The target is an adenylyltransferase/cytidyltransferase family protein.

Target sequence: MKLVYSYYVLDIVHRGHLLMMKNAKEIAGKDGKLIVGILTDEAVMEKKTKPTVSFEERIELAGAIKYVDVAVAQETYSPLPNVMKIRPDILMESTSHDEKEIEKAREYMESINGKVIVLPYFPSQSSSEIKNRITETVNSKTKERQN

Starting minibinder sequence: MSRLEQMVDTIEELKGLMEQIKDSKDGALKLLYQFLNQYKWMLMYMIAEGDNNNLLDSDNEVFIKEFKSLMRNASELIDFTKEAIAVQ

All structures and effects on binding described here are computed predictions, not measurements.

## Step 1: Asp51 and Asn73

The binder receives alanine in place of Asp51 and tryptophan in place of Asn73. Asp51 rests against target Thr137 and forms a salt bridge with Lys141, while Asn73 hydrogen-bonds to target Arg106 and touches Val118.

Predicted affinity is lower, so the starting design remains the current lead. The variant cannot be placed reliably on the target. Losing either polar interaction could matter, as could the bulk of tryptophan, but the paired mutations do not separate these effects.

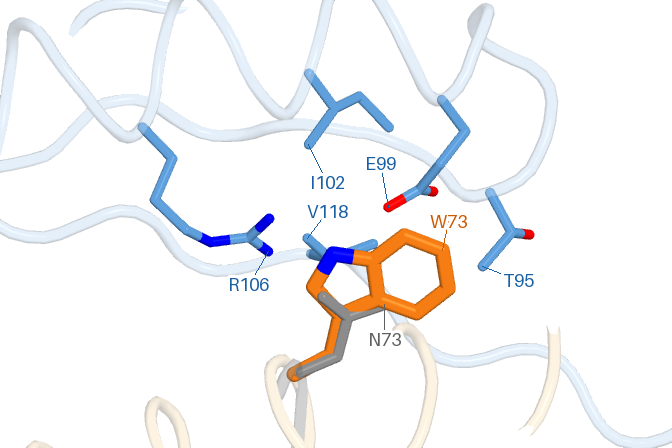
Tryptophan in place of Asn73, overlaid on the earlier pose near target Thr95, Glu99, Ile102, Arg106 and Val118, with the old side chain gray, the new one orange and target residues blue. Throughout, dashed lines are the polar contacts of just the one model drawn; only those that persist from model to model count as bonds in the text.

## Step 2: Leu4

In the binder's first helix, Leu4 lies against target Lys141. This step puts valine in place of Leu4.

Predicted affinity is essentially unchanged, and leucine stays. The position may tolerate a shorter hydrophobic side chain, although the modelled complex is too uncertain to show what valine touches.

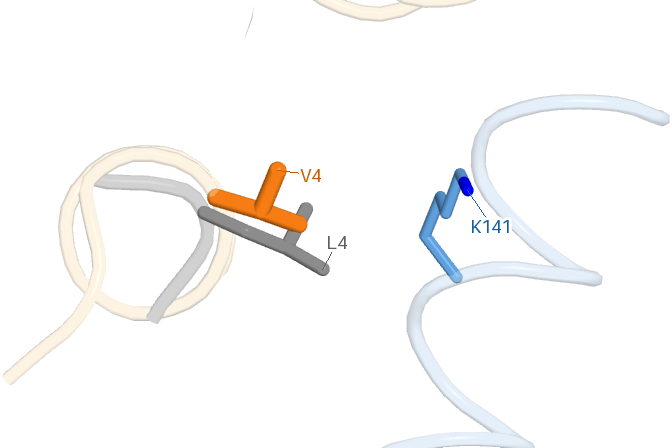
Valine in place of Leu4, beside target Lys141.

## Step 3: Tyr39

The mutation is arginine in place of Tyr39, in the binder's second helix. The tyrosine hydrogen-bonds to the backbone of target Val118 and leans on Pro120.

The variant has lower predicted affinity and is set aside. No dependable pose emerges, but a flexible, charged arginine is probably a poor substitute for a ring that both covers proline and holds a hydroxyl near the backbone.

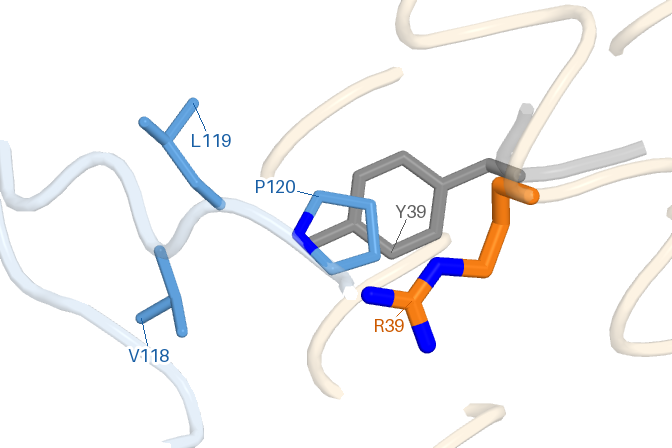
Arginine in place of Tyr39, with target Val118, Leu119 and Pro120.

## Step 4: Phe35

One helical turn away, binder Phe35 sits against target Leu119 and Pro120. Here the binder carries leucine in place of Phe35.

Predicted affinity falls, and the current lead stands. The new contacts cannot be assigned with confidence. Since leucine is also hydrophobic, the result suggests that the size or flat face of the ring matters.

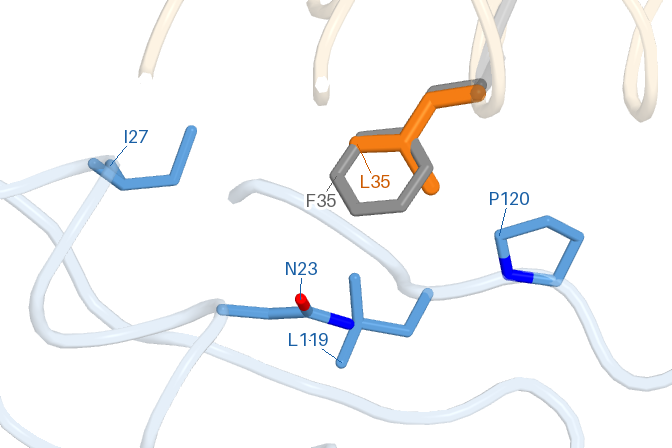
Leucine in place of Phe35, with target Asn23, Ile27, Leu119 and Pro120.

## Step 5: Phe35

Tyrosine in place of Phe35 adds a hydroxyl to the ring that meets target Leu119 and Pro120.

Predicted affinity is higher, and this variant becomes the current lead. Tyr35 keeps the same partners. Elsewhere, binder Glu76 stops packing against target Arg106, settles against Lys115 and Val116, and hydrogen-bonds to the Val116 backbone. Retaining the ring probably preserves the fit, but the hydroxyl shows no hydrogen bond of its own, so the local contacts do not explain the gain.

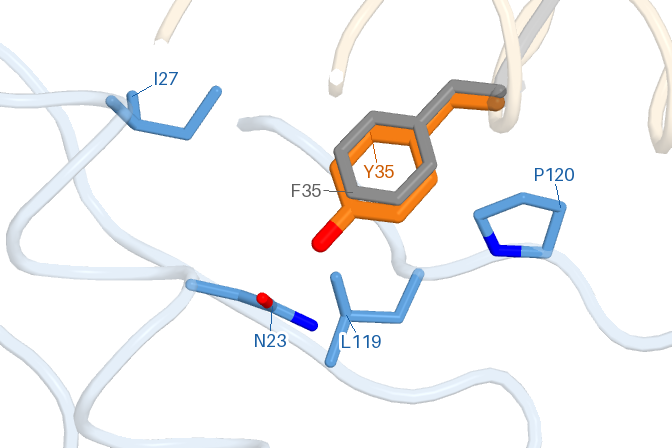
Tyrosine in place of Phe35, with target Asn23, Ile27, Leu119 and Pro120.

## Step 6: Glu5 and Met44

This step combines aspartate in place of Glu5 with lysine in place of Met44. In the current lead, Glu5 forms a salt bridge with target Arg145, and Met44 lies across Ile134, Thr135 and Val138 on a target helix.

Predicted affinity is far lower, with no trustworthy pose, and neither mutation is kept. Lysine may put a charge against a largely hydrophobic patch, and the shorter aspartate may reach the arginine less well. Either could contribute.

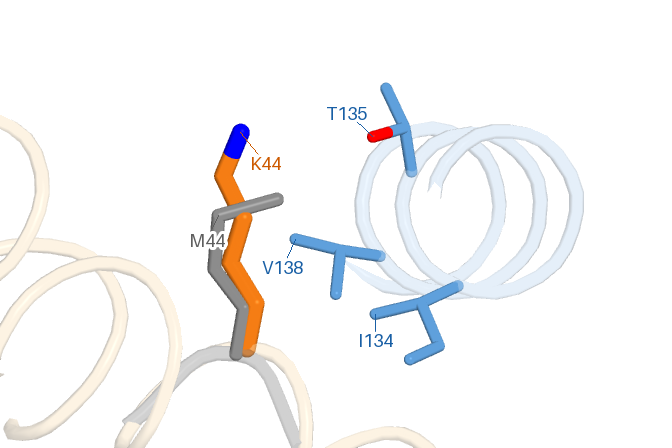
Lysine in place of Met44, with target Ile134, Thr135 and Val138.

## Step 7: Leu31

Binder Leu31, in the second helix, touches target Asn23 and Ile27. The mutation is tyrosine in place of Leu31.

The result is a much lower predicted affinity, leaving the current lead unchanged. The variant's placement is uncertain. A plausible explanation is that the space beside this target helix cannot accommodate a large, rigid ring.

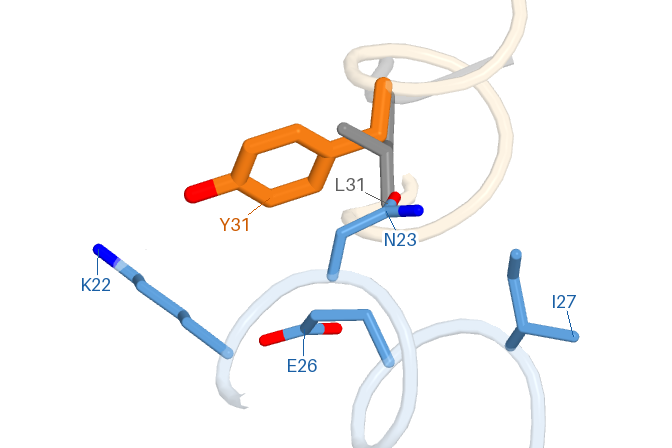
Tyrosine in place of Leu31, with target Lys22, Asn23, Glu26 and Ile27.

## Step 8: Leu31 and Ala48

The binder takes valine in place of Leu31 and tyrosine in place of Ala48. Leu31 meets target Asn23 and Ile27, while Ala48, toward the other end of the same binder helix, meets target Ile134 and Thr137.

Predicted affinity is far higher, and both mutations join Tyr35 in the current lead. Each position keeps its partners, with Val31 adding target Glu26 and Tyr48 adding target Arg133. Binder Tyr35 now reaches target Ile117, and binder Gln38 hydrogen-bonds to the backbone of target Phe122. Binder Glu76 returns to packing against target Arg106, giving up its Lys115 contact and Val116 hydrogen bond, and binder Ser69 loses its bond to target Glu99.

A smaller residue at one end and a larger one at the other may seat the helix better, but neither mutation can be credited alone.

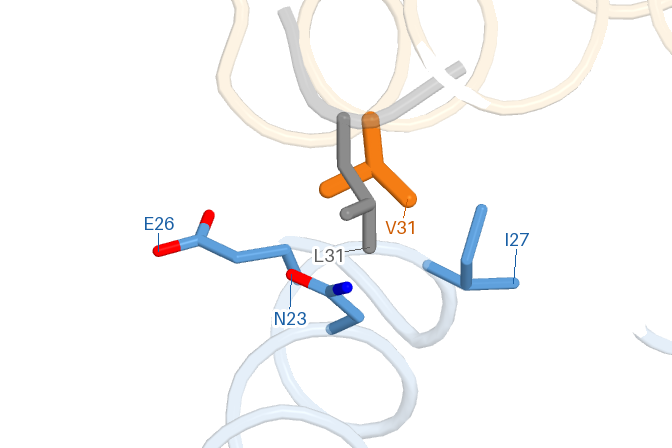
Valine in place of Leu31, with target Asn23, Glu26 and Ile27.

## Step 9: Val62

Glutamate in place of Val62 introduces a charge in the binder's third helix, at a position with no lasting target contact.

Predicted affinity stays about level, and the mutation is not adopted. Glutamate finds no consistent partner either, which probably explains why such different chemistry matters so little.

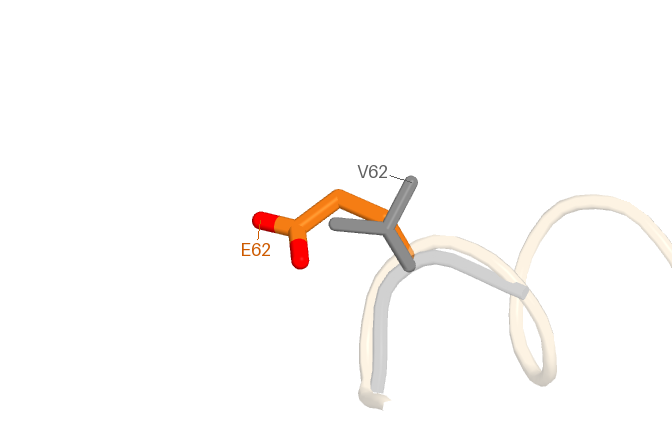
Glutamate in place of Val62, with no target residue near enough to be drawn.

## Step 10: Tyr39 and Arg72

Arginine in place of Tyr39 is now paired with lysine in place of Arg72. Tyr39 engages the target's Val118 backbone and Pro120. Arg72 forms a salt bridge with target Glu103 and lies against the similarly charged Arg106.

Predicted affinity drops sharply, and the pair is discarded. No reliable structure shows the new contacts. Step 3 makes the loss of tyrosine a likely contributor, while the effect of lysine remains unknown.

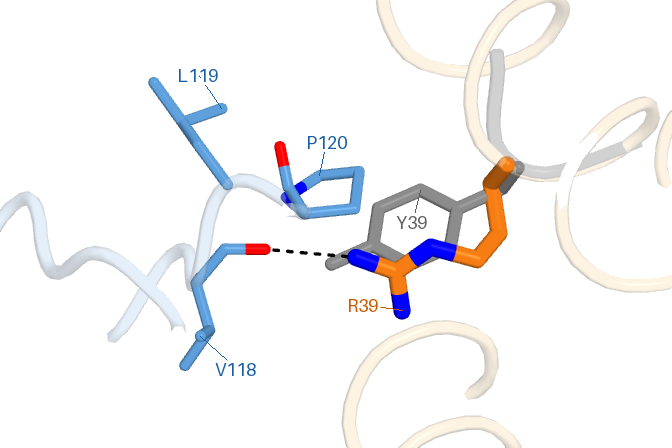
Arginine in place of Tyr39, with target Val118, Leu119 and Pro120.

## Step 11: Tyr35 and Glu83

The mutations are methionine in place of Tyr35 and tryptophan in place of Glu83. Tyr35 covers target Ile117, Leu119 and Pro120, and Glu83 makes a salt bridge with target Lys115.

Predicted affinity is lower, so both are left behind. Met35 touches the same residues as tyrosine, whereas Trp83 exchanges the salt bridge for contact with target Lys2. Binder Ser69 regains its hydrogen bond to target Glu99. The cost may come from the missing ring, the missing charge pair or both.

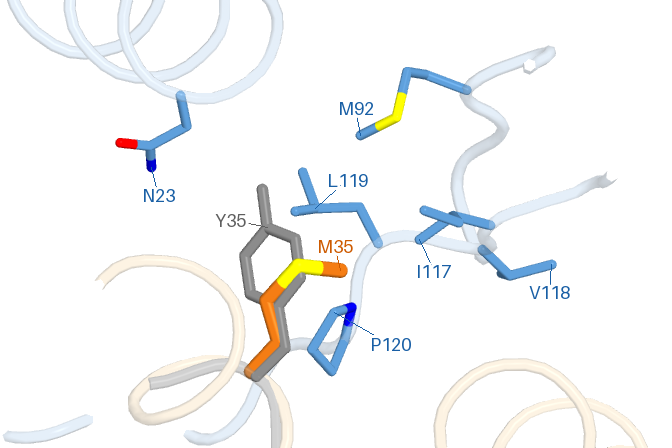
Methionine in place of Tyr35, with target Asn23, Met92, Ile117, Val118, Leu119 and Pro120.

## Step 12: Met44

This step puts phenylalanine in place of Met44, whose side chain spans target Ile134, Thr135 and Val138.

With predicted affinity lower, the current lead keeps methionine. Phe44 retains target Ile134 and Val138 but misses Thr135. Binder Tyr45 also loses target Ile134, and binder Gln38 loses its bond to target Phe122. The rigid ring seems to follow this surface less well than flexible methionine.

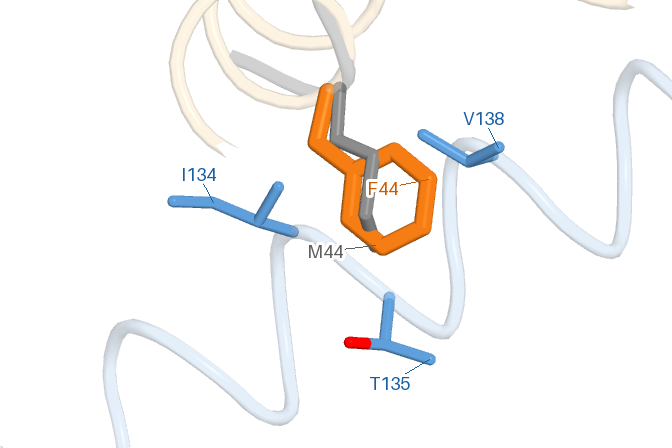
Phenylalanine in place of Met44, with target Ile134, Thr135 and Val138.

## Step 13: Val31

Threonine in place of Val31 exchanges a methyl group for a hydroxyl where the binder touches target Asn23, Glu26 and Ile27.

This lowers predicted affinity, and valine is retained. Thr31 still meets target Asn23 and Ile27 but no longer Glu26. Because the two side chains have similar shapes, the likely cost is a partly buried hydroxyl that gains no hydrogen bond to the target.

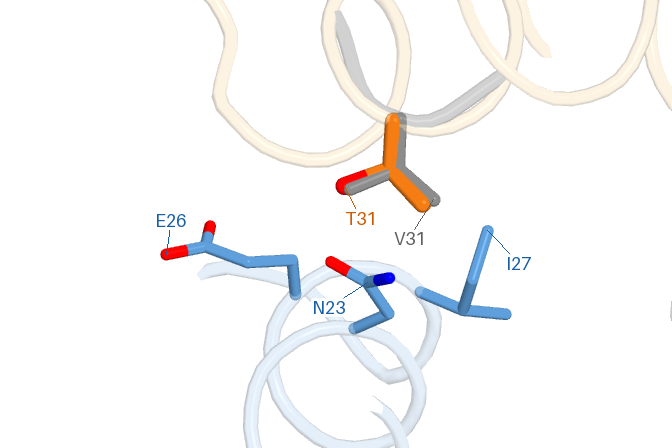
Threonine in place of Val31, with target Asn23, Glu26 and Ile27.

## Step 14: Val8

Binder Val8, in the first helix, only grazes target Thr142 and Arg145. The mutation is aspartate in place of Val8.

Predicted affinity is far lower, and the variant is dropped. Asp8 has no stable target partner. Farther away, binder Leu32 loses target Ile27, binder Gln38 loses its bond to target Phe122, and binder Tyr35 leaves target Ile117 to touch and hydrogen-bond with Asn23. Aspartate is charged and favors helices poorly, so it may disturb the binder's own packing or its seating on the target.

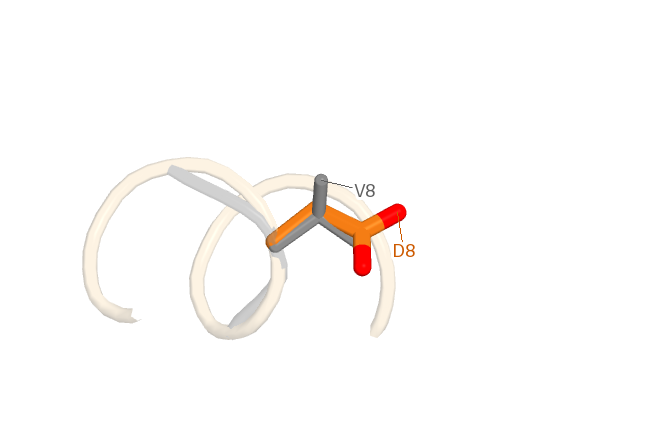
Aspartate in place of Val8, with the old binder overlaid on the new pose and no target residue near enough to be drawn.

## Step 15: Val8

Leucine in place of Val8 lengthens the side chain that brushes target Thr142 and Arg145.

Predicted affinity rises, making this the current lead. Leu8 rests against target Lys141. Binder Ser69 recovers its hydrogen bond to target Glu99, while binder Glu5 no longer packs against target Arg145. Leucine probably helps by reaching the hydrocarbon portion of the lysine, and it also suits a helix better than valine or aspartate.

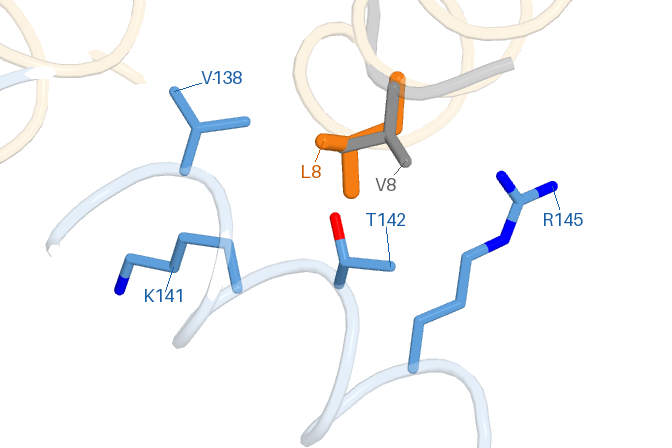
Leucine in place of Val8, with target Val138, Lys141, Thr142 and Arg145.

## Step 16: Trp41

In the middle of the binder's second helix, Trp41 contacts target Phe122, Lys131 and Ile134. This step puts leucine in place of Trp41.

Predicted affinity is lower, and tryptophan stays. Leu41 reaches only target Phe122. Binder Leu8 adds target Arg145, and target Glu99 trades its hydrogen bond with binder Ser69 for a salt bridge with binder Lys65. These shifts apparently cannot replace a broad ring that spans the target's loop and helix.

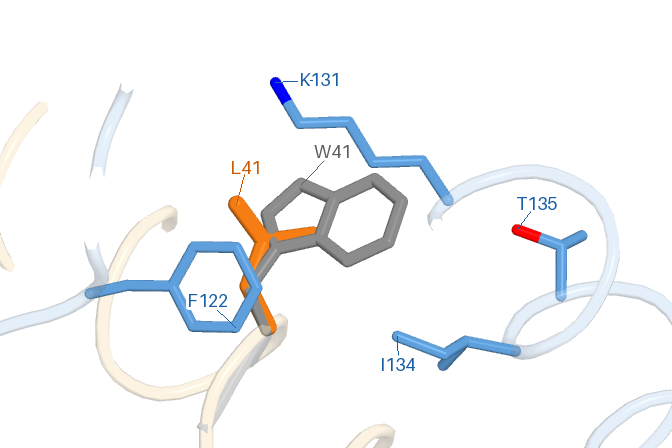
Leucine in place of Trp41, with target Phe122, Lys131, Ile134 and Thr135.

## Step 17: Leu8 and Glu83

The binder receives valine in place of Leu8 and arginine in place of Glu83. Leu8 touches target Lys141, and Glu83 pairs with target Lys115.

The combination gives lower predicted affinity and is not kept. Val8 contacts target Arg145 instead of Lys141, Arg83 brings its positive charge against target Lys115, and binder Ser69 loses its bond to target Glu99. Reversing step 15 probably accounts for some of the decline, and charge repulsion may add to it.

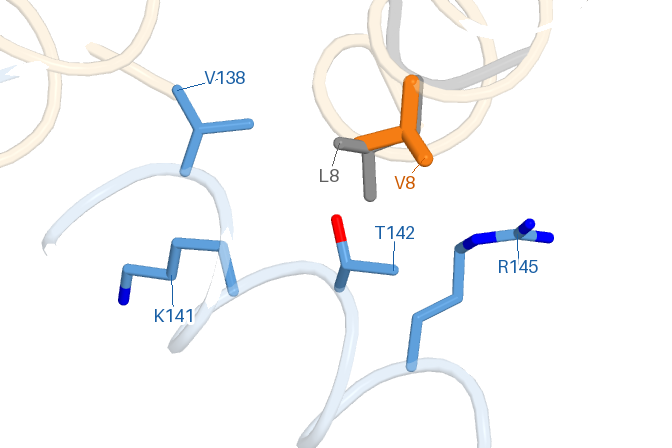
Valine in place of Leu8, with target Val138, Lys141, Thr142 and Arg145.

## What the target wants from a binder

The best design is the lead from step 15, with far higher predicted affinity than the start and a confidently modelled interface. It carries leucine in place of Val8, valine in place of Leu31, tyrosine in place of Phe35 and tyrosine in place of Ala48.

Final sequence: MSRLEQMLDTIEELKGLMEQIKDSKDGALKVLYQYLNQYKWMLMYMIYEGDNNNLLDSDNEVFIKEFKSLMRNASELIDFTKEAIAVQ

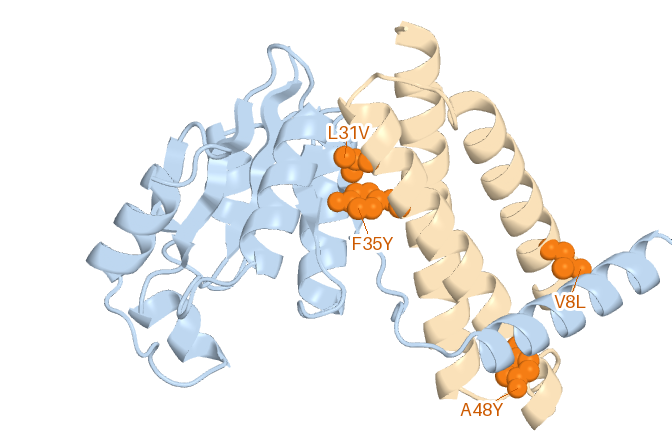
The whole final complex, with the target pale blue, the binder pale orange and side chains that differ from the start shown as orange spheres.

The binder's second helix carries most of the interface. Along the target stretch from Ile117 to Phe122, the predictions favor aromatic binder residues: Tyr35 for packing, Tyr39 for packing and a backbone hydrogen bond, and Trp41 to bridge to the neighboring helix. They favor flexible, nonpolar methionine at binder position 44, against target Ile134 and Val138, and leucine at position 8, against target Lys141. Compact Val31 and large Tyr48 in the binder are favored as a pair.

Around this core, the favored design matches binder Asp51, Arg72 and Glu83 with the opposite charges of target Lys141, Glu103 and Lys115, and bonds binder Asn73 to target Arg106. These binder positions change only in paired mutations, so their individual importance is less certain. Binder positions 4 and 62 appear tolerant of the one mutation tried at each.

The predictions argue against a bulky ring or a polar side chain at binder position 31, aspartate at 8, phenylalanine at 44, and the nonaromatic replacements tried at 35, 39 and 41. Positive charge at 44 or 83 also looks unfavorable, though that evidence comes only from combined mutations.